# Tuning an antibody Fv against UDP-glycosyltransferase 86A2

The target was UDP-glycosyltransferase 86A2 from the plant order Lamiales, possibly just one domain of it. The site comprised an acidic loop, the aromatic-rich helix following it, and a neighbouring patch from near the N-terminus.

Target: MAEPQSKLHAIIFPLPYQGHINPSVCLALKIASKGIKVTYVVLDYVHRKLSKARRGGPSNDDLFVEAQKSGLDISCSTIDDGFPLEFDRDLNFAIYWNFLFRDFPARVDEFVGKMMGSDPGSAHFLVVDSSYVWPTAVAEKYKLVHVCFSTQAASPFCLAYHVELLREKGHLACKGMCTLN

Starting Fv: VH: QVQLQESGPGLVKPSETLSLTCTVSGGSIRKHAWSWIRQPPGKGLEWIGYIIYDFFTNYNPSLKSRVTISVDTAKNQFSLNLNSVTAADTAVYYCARVTGGVSLSSGEVDDSYVWGQGTPVTVSS VL: DIVMTQSPLSLPVTPGEPASMSCRSSQSLLAFLGFNFFDWYLQKPGQSPQLLIYLASNRASGVSDRFSGSGSGTNFTLKISRVEAEDVGVYYCMQEYNSLITFGPGTKVDIK

Structure prediction before any mutation:
Amino acid sequence: MAEPQSKLHAIIFPLPYQGHINPSVCLALKIASKGIKVTYVVLDYVHRKLSKARRGGPSNDDLFVEAQKSGLDISCSTIDDGFPLEFDRDLNFAIYWNFLFRDFPARVDEFVGKMMGSDPGSAHFLVVDSSYVWPTAVAEKYKLVHVCFSTQAASPFCLAYHVELLREKGHLACKGMCTLN
Amino acid sequence: QVQLQESGPGLVKPSETLSLTCTVSGGSIRKHAWSWIRQPPGKGLEWIGYIIYDFFTNYNPSLKSRVTISVDTAKNQFSLNLNSVTAADTAVYYCARVTGGVSLSSGEVDDSYVWGQGTPVTVSS
Amino acid sequence: DIVMTQSPLSLPVTPGEPASMSCRSSQSLLAFLGFNFFDWYLQKPGQSPQLLIYLASNRASGVSDRFSGSGSGTNFTLKISRVEAEDVGVYYCMQEYNSLITFGPGTKVDIK
């Protein structure tokens, strides 16, 4: 039997702030529209806020249910930050910022390890907000390509082009950053 | 507008436990980290610790072995217990919200930092 | 443990003239994306401390524009463009980097 070509799998980690979330959702949808499997990974409290803003469901619905119905291979997964739901992460900015940049990477590491173990047939790569500095260590540990995106400048179209180049070359690393508007 | 008021005995005997309570008015205790801070006579401010209601406490390492901070969410209060007090624990004790806030939706900084008026505590036999 | 030092510890001032004081931390307070987890407080005689400057350079609500904060990393400065009588008190710097809060020893500002 001919060996099937590995399916590309983008694992996307947005920064959990409002000006970064919406552009990253748009990017996730654009990547999925190119036939790439997408796992959009968000903190549980962010998922609950996004689901509440949508008409029609409690916080347990997949953020991408409508995209799934249209045939896109995209899903939302969550990581629990361990803080109580009622804790105001905005008003306790210093405490939560320390979590995001010091403690969250260990949870990302665990998530990526489990994801790769459950889907060993896919060619996984990371798509991360340019504000994070920890993705390099995770990418090196798991021998993954990582692509950074910035929400401040270029459109998600530029990043989707670089992801297609990865598909064509098999493992050509994209070192440039595309930014979203 | 959030207001904080300390309460408890003003005199505590050496080797006993200092117990203070802070009542939070005009806001929910569940949404924030809440601190105890003290100021010995003629000296500077010393942070004792904070609590994120029934979830997490963080203490000044120099006091950690003697300090317990707890919350009563039904009464909207948080409390300080400082064990085995000595004369060195004589101070004005403040409850406060001193961690900074930044609104992610507007970018505005939350200036609701707030201190109680302070309650003097003397440790004396 | 982050140690905060302040200079000078005592600052006599003349009303109408500028004043300046500094605070230094034993390690950088600069977080990713450019936030310094550093605040200035004023404790007037007989009062609780009040916030003046948060995140190194932002004035708290109701604080006169005579006050300005600057600096980053390990060195921070508070300036008063024209000292007034109500500015008397002890000025404390505070850090909240690593979620362990430390105050400086204070700069006592007095008229003359």

All structures and binding outcomes here were computed, not measured. Numbering is sequential along each chain; binder residues are marked VH or VL, and unmarked residues are the target's. The baseline, the best design so far, was initially the starting Fv.

## Candidate 1

Valine went in place of VL Phe32, tyrosine in place of VL Phe37 and glycine in place of VL Ser99. The first ring had touched Phe101 and the second Phe93, Ala94 and Trp97; the serine grazed Ile95 and Asn98. The predicted hold was looser than the baseline's. No reliable pose emerged, though disturbed aromatic packing was a plausible cause.

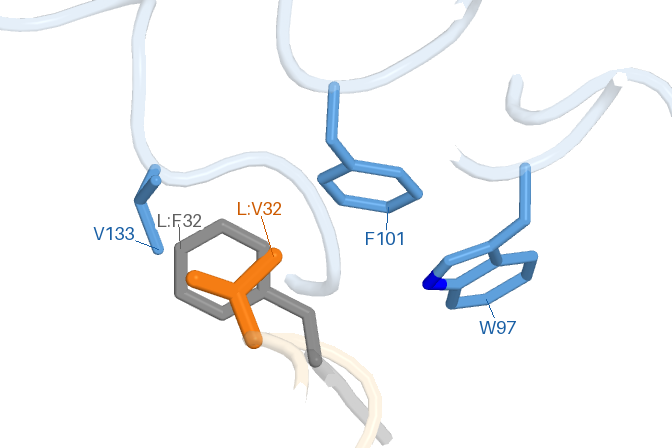
Valine (new, orange) in place of VL Phe32 (old, gray), overlaid on the baseline pose near target Trp97 and Phe101 (blue). Dashes in these pictures mark polar contacts in a single prediction; a bond that most other predictions lack is treated as absent in the text.

## Candidate 2

Glutamate went in place of VL Ala31, which lay against Trp97. This change loosened predicted binding. The complex could not be modelled confidently, but a long, charged side chain probably suited the indole poorly.

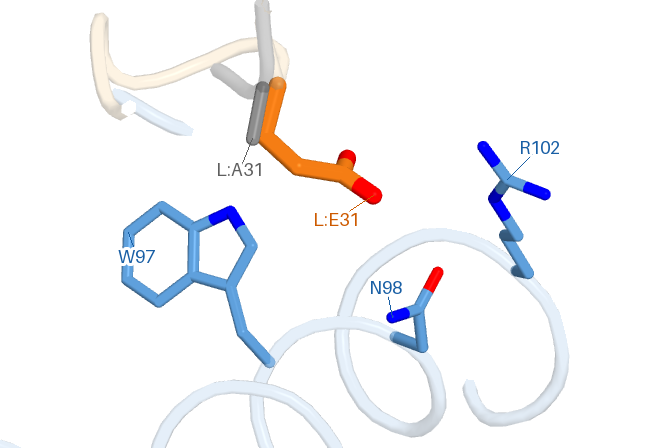
Glutamate in place of VL Ala31, overlaid near Trp97, Asn98 and Arg102.

## Candidate 3

This candidate had phenylalanine in place of VH Ala33, methionine in place of VH Tyr53 and histidine in place of VH Leu104. The alanine's backbone had hydrogen-bonded to Asn92, while tyrosine met Pro84 and leucine Tyr17. Predicted recognition was poorer than the baseline's. Without a dependable pose, the cause remained open.

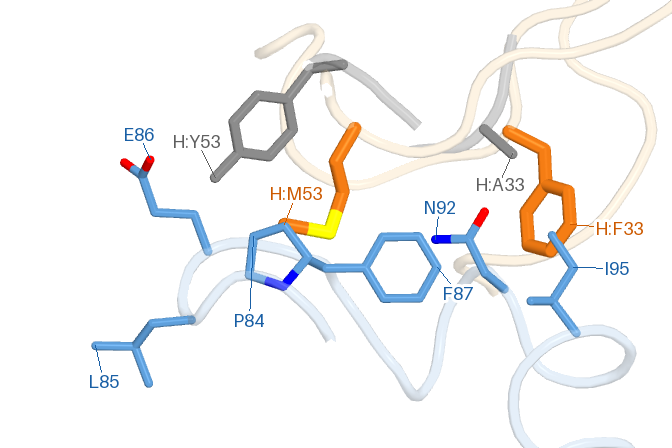
Methionine in place of VH Tyr53 and phenylalanine in place of VH Ala33, overlaid near Pro84 and Asn92.

## Candidate 4

Asparagine went in place of VH Arg30, isoleucine in place of VH Leu104 and valine in place of VL Phe35. Their predecessors had respectively salt-bridged Glu86, touched Tyr17 and covered Phe93. Affinity was predicted to decrease. The pose was uncertain; losing the charge or the ring may have mattered.

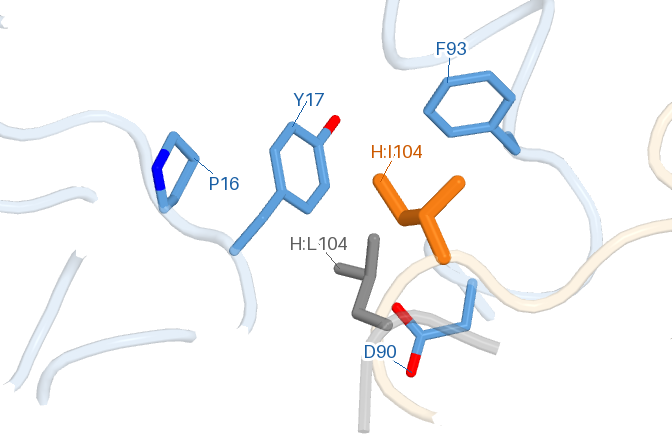
Isoleucine in place of VH Leu104, near Tyr17 and Phe93.

## Candidate 5

Lysine went in place of VL Leu33 and glutamate in place of VL Phe37. Both originals had contacted Trp97, the phenylalanine also Phe93 and Ala94. This Fv was expected to bind less avidly. No convincing pose resulted, but charges were probably costly against that hydrophobic face.

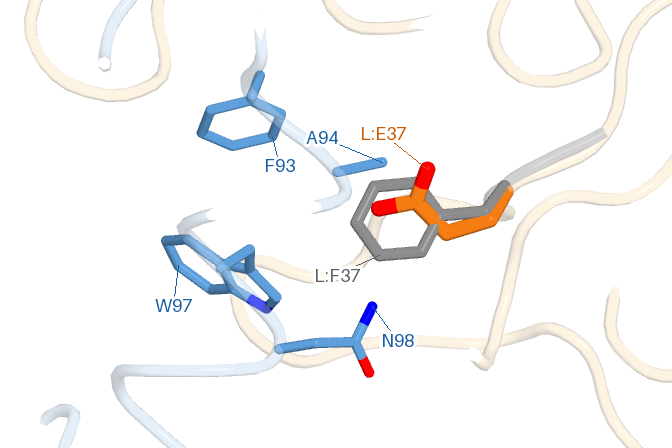
Glutamate in place of VL Phe37, overlaid near Phe93, Ala94 and Trp97.

## Candidate 6

Glutamate went in place of VH Ile52, which rested on Phe83 and Phe87. The modelled complex seemed more loosely bound. Its geometry was unresolved, though desolvating a carboxylate beside two phenyl rings was the likely penalty.

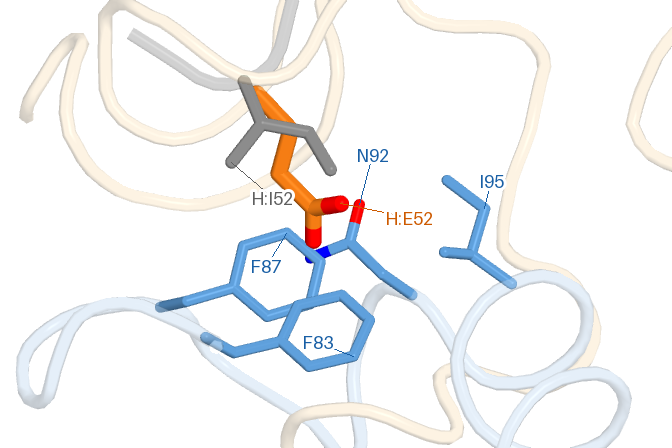
Glutamate in place of VH Ile52, overlaid near Phe83 and Phe87.

## Candidate 7

Serine went in place of VH Asp110, a CDR-H3 residue lying against Leu91. The predicted hold was far firmer, and this became the baseline.

Serine only grazed Leu91. VL Leu33 gained Tyr17, while VH Ile52 lost Phe83 and VH Tyr53 lost Pro84. Those contacts hardly explained the gain; removing a charge beside a leucine in an acidic loop might.

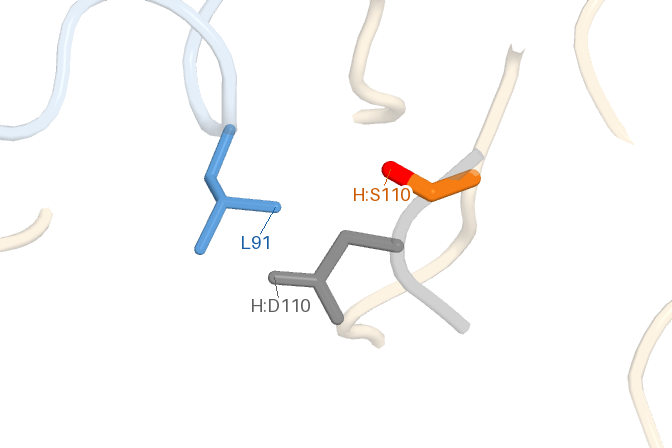
Serine in place of VH Asp110 beside Leu91, with the old binder overlaid on the new pose.

## Candidate 8

Leucine went in place of VH Ile52, which now leaned on Phe87. The change greatly loosened predicted binding.

Leucine still reached Phe87, and VH Tyr53 gained Glu86. However, VH Arg30 lost its packing against Glu86, and main-chain hydrogen bonds from VH Lys31 to Asp88 and VH Gly100 to Phe93 disappeared. Moving the side chain's branch point may have unseated neighbouring loops.

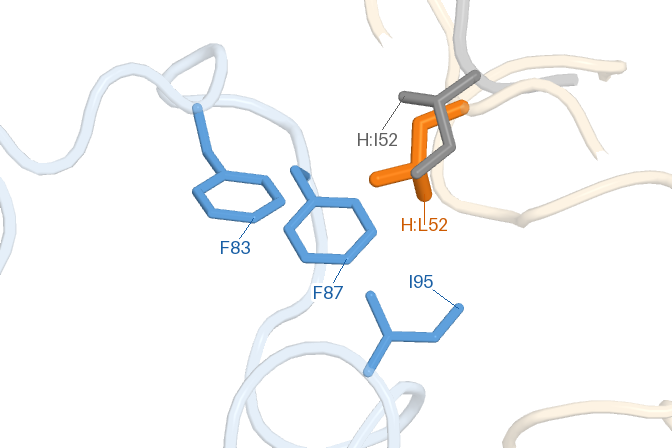
Leucine in place of VH Ile52, near Phe83, Phe87 and Ile95.

## Candidate 9

Lysine went in place of VH Arg30, the salt-bridge partner of Glu86, and aspartate in place of VH Ser103, which brushed Tyr17 and Asp90. Predicted recognition improved, and both changes were kept.

Lysine preserved the bridge, and aspartate formed another with Lys49, despite sitting near the like-charged Asp90. VH His32 gained a hydrogen bond to Asn92, VH Ser112 gained one to the Leu91 backbone, and VL Phe37 reached Asn98. The added polar contacts probably helped, though neither change was tested alone.

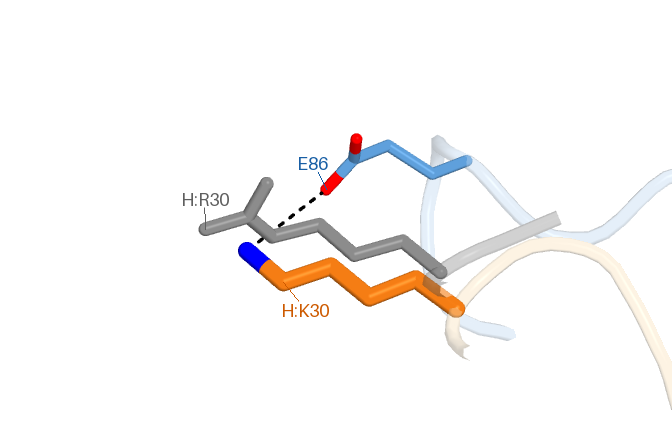
Lysine in place of VH Arg30, beside Glu86.

## Candidate 10

Tyrosine went in place of VH Lys31, whose backbone bonded to Asp88 and Asn92, and proline in place of VH Val102, which paired main chains with Asp90 and touched Phe93. Affinity was predicted to fall sharply. No trustworthy pose emerged; proline, rigid and lacking an amide hydrogen, may have broken the pairing.

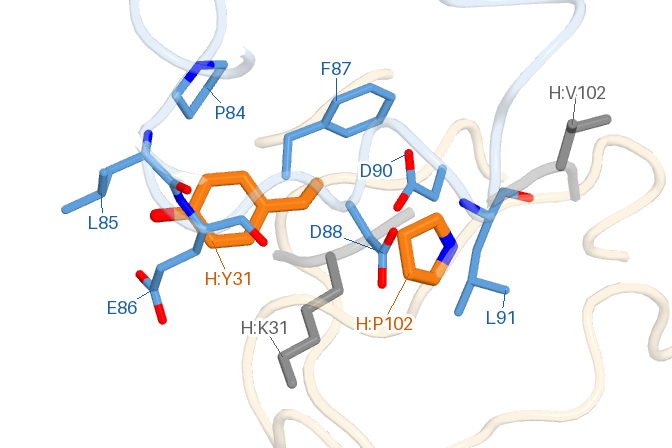
Tyrosine in place of VH Lys31 and proline in place of VH Val102, overlaid near Asp88 and Asp90.

## Candidate 11

This candidate had tyrosine in place of VH Phe56, which skimmed Phe99, and isoleucine in place of VL Phe32, which contacted Leu15, Trp97 and Phe101. It was expected to bind about as avidly as the baseline, which stood.

Isoleucine kept all three contacts, suggesting that a ring was unnecessary there. Tyrosine found no stable partner, and VH Ser112 lost its bond to Leu91.

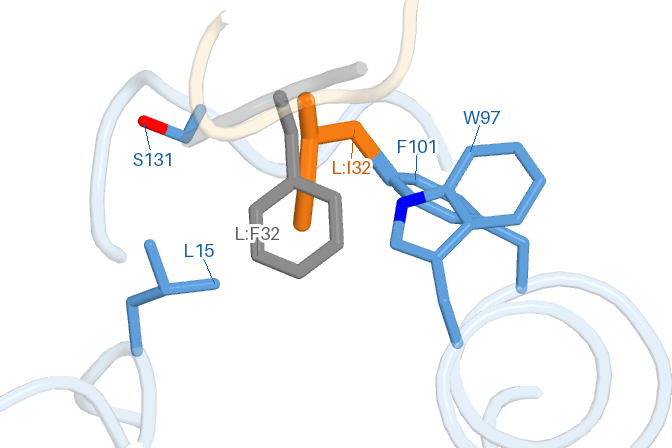
Isoleucine in place of VL Phe32, near Leu15, Trp97 and Phe101.

## Candidate 12

Isoleucine went in place of VH Leu104, aspartate in place of VH Ser105 and phenylalanine in place of VL Leu33. The VH leucine had touched Tyr17 and Trp97 and paired backbones with Gln18; the serine grazed Gln18 and Lys49; the VL leucine met Leu15 and Tyr17. The modelled complex seemed more tightly bound, and all three entered the baseline.

Isoleucine lay against Tyr17 and Phe93, and phenylalanine against Leu15 and His20. Aspartate contacted Tyr17 and hydrogen-bonded to the Gln18 and Gly19 backbone, plausibly capping that helix's start. VH Ile52 gained Phe83 and Pro84, and VH Tyr53 regained Pro84. Together these apparently outweighed losses that included the Lys49 bridge and the bond from VH His32 to Asn92.

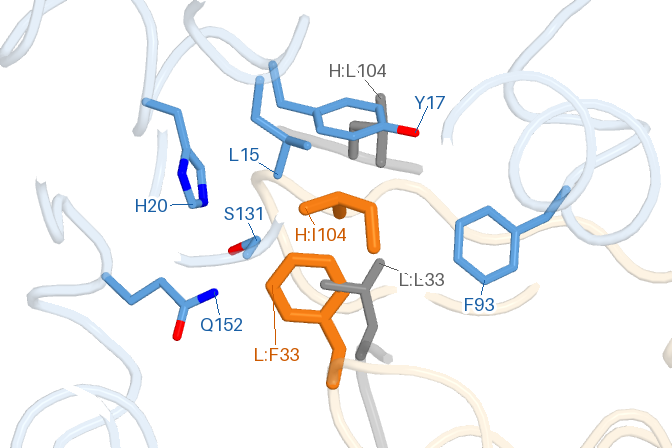
Isoleucine in place of VH Leu104 and phenylalanine in place of VL Leu33, near Leu15, Tyr17, His20 and Phe93, with the old binder overlaid.

## Candidate 13

Valine went in place of VH Ile52, asparagine in place of VH Asp54 and isoleucine in place of VL Phe32. The first position had touched Phe83, Pro84 and Phe87, the second nothing consistently, and the third Phe101 and Ser131. The predicted hold was neither appreciably firmer nor looser, so the baseline stayed.

Valine kept only Phe87, but VH Phe56 picked up Phe83 and the VL isoleucine added Trp97, perhaps compensating. Asparagine remained unengaged.

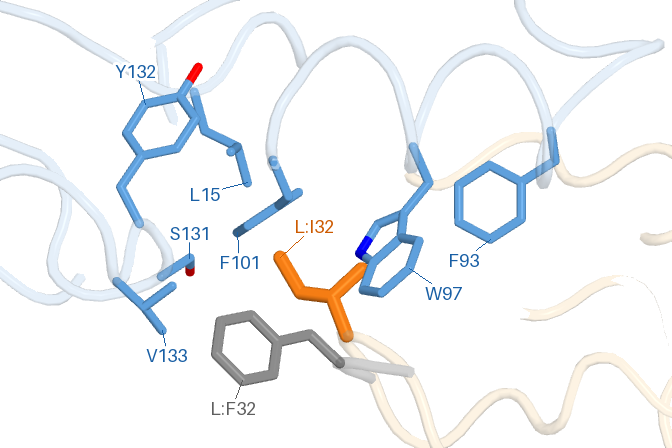
Isoleucine in place of VL Phe32, near Trp97, Phe101 and Ser131.

## Candidate 14

Valine went in place of VH Phe55, which covered Gly82, Phe83 and Pro84, with isoleucine again in place of VL Phe32, the partner of Phe101 and Ser131. The pair roughly preserved predicted binding and was not adopted.

Valine made no lasting contact and VH Lys30 lost its Glu86 bridge, while isoleucine added Trp97. The lost contacts were presumably minor or offset.

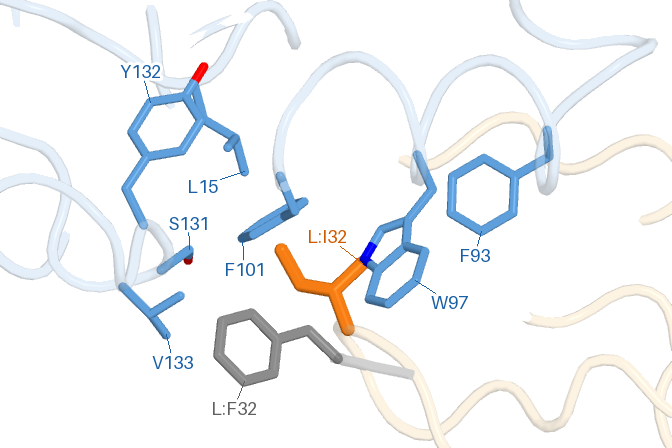
Isoleucine in place of VL Phe32, with Trp97, Phe101 and Ser131 nearby.

## Candidate 15

Glutamine went in place of VH Asp103, asparagine in place of VH Ser112 and glutamate in place of VL Phe35. The originals had respectively sat near Asp90, brushed Leu91 and rested on Phe93. This Fv was expected to bind far less avidly.

Glutamine packed against Asp90 and asparagine against Leu91, but glutamate found no steady partner and VH Tyr53 lost Pro84. Losing the ring on Phe93 was the likeliest cause, echoing candidate 4, though it was never isolated.

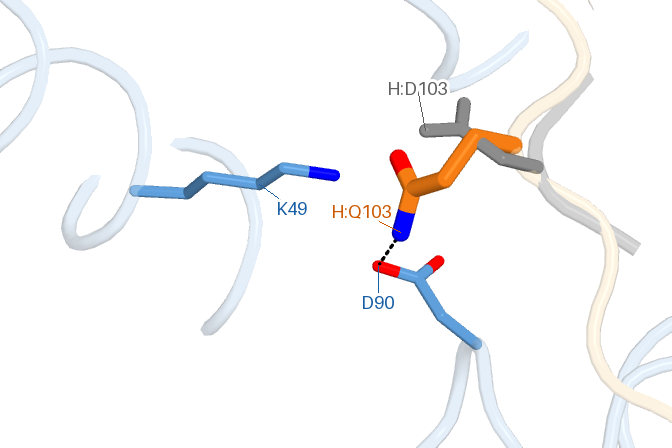
Glutamine in place of VH Asp103, near Lys49 and Asp90.

## Candidate 16

Valine went in place of VH Ile52, which contacted Phe83, Pro84 and Phe87, and aspartate in place of VL Ala31, which touched Trp97. The modelled complex seemed much more loosely bound.

Valine kept both phenylalanines and aspartate lay against Trp97; VL Phe33 gained Trp97, while VL Phe32 lost Phe101. Since valine was tolerated in candidate 13 and glutamate was unfavourable in candidate 2, the carboxylate was the stronger suspect.

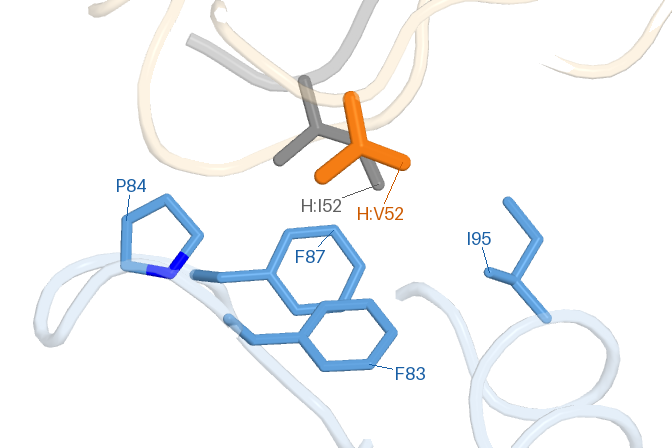
Valine in place of VH Ile52, near Phe83, Pro84 and Phe87.

## The resulting design and its site

Candidate 12 was the best overall, predicted to bind far better than the start, with moderate confidence in its interface. It carried VH Lys30, VH Asp103, VH Ile104, VH Asp105, VH Ser110 and VL Phe33.

Final Fv: VH: QVQLQESGPGLVKPSETLSLTCTVSGGSIKKHAWSWIRQPPGKGLEWIGYIIYDFFTNYNPSLKSRVTISVDTAKNQFSLNLNSVTAADTAVYYCARVTGGVDIDSGEVSDSYVWGQGTPVTVSS VL: DIVMTQSPLSLPVTPGEPASMSCRSSQSLLAFFGFNFFDWYLQKPGQSPQLLIYLASNRASGVSDRFSGSGSGTNFTLKISRVEAEDVGVYYCMQEYNSLITFGPGTKVDIK

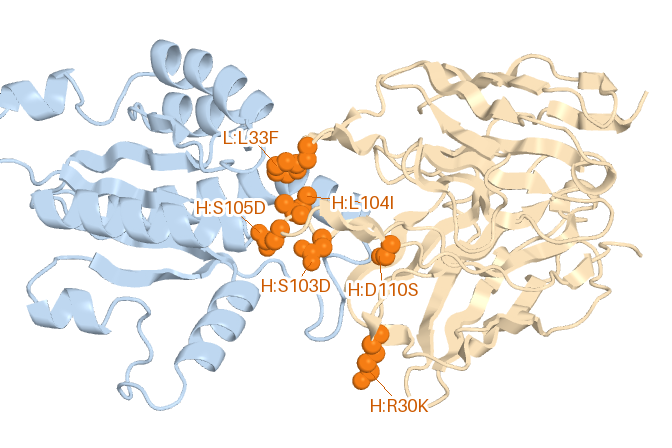
The final complex, with the target pale blue, the binder pale orange and the changed side chains as orange spheres.

The predictions favoured a hydrophobic CDR-L1 over Phe93, Trp97 and Phe101: small at VL 31, aromatic at VL 35 and VL 37, and bulky and nonpolar at VL 32 and VL 33. At VH 52 they preferred a β-branched hydrophobe against Phe87.

Along the acidic loop, they favoured intact backbone hydrogen bonds from VH 31, VH 33 and VH 102 and, most clearly, serine over aspartate at VH 110. Near Tyr17 and Gln18, a hydrophobe at VH 104 and aspartate at VH 105 belonged to the preferred combination. VH 54 to VH 56 appeared more forgiving.

They argued against charges on the aromatic patches, leucine at VH 52 and, less certainly, proline at VH 102.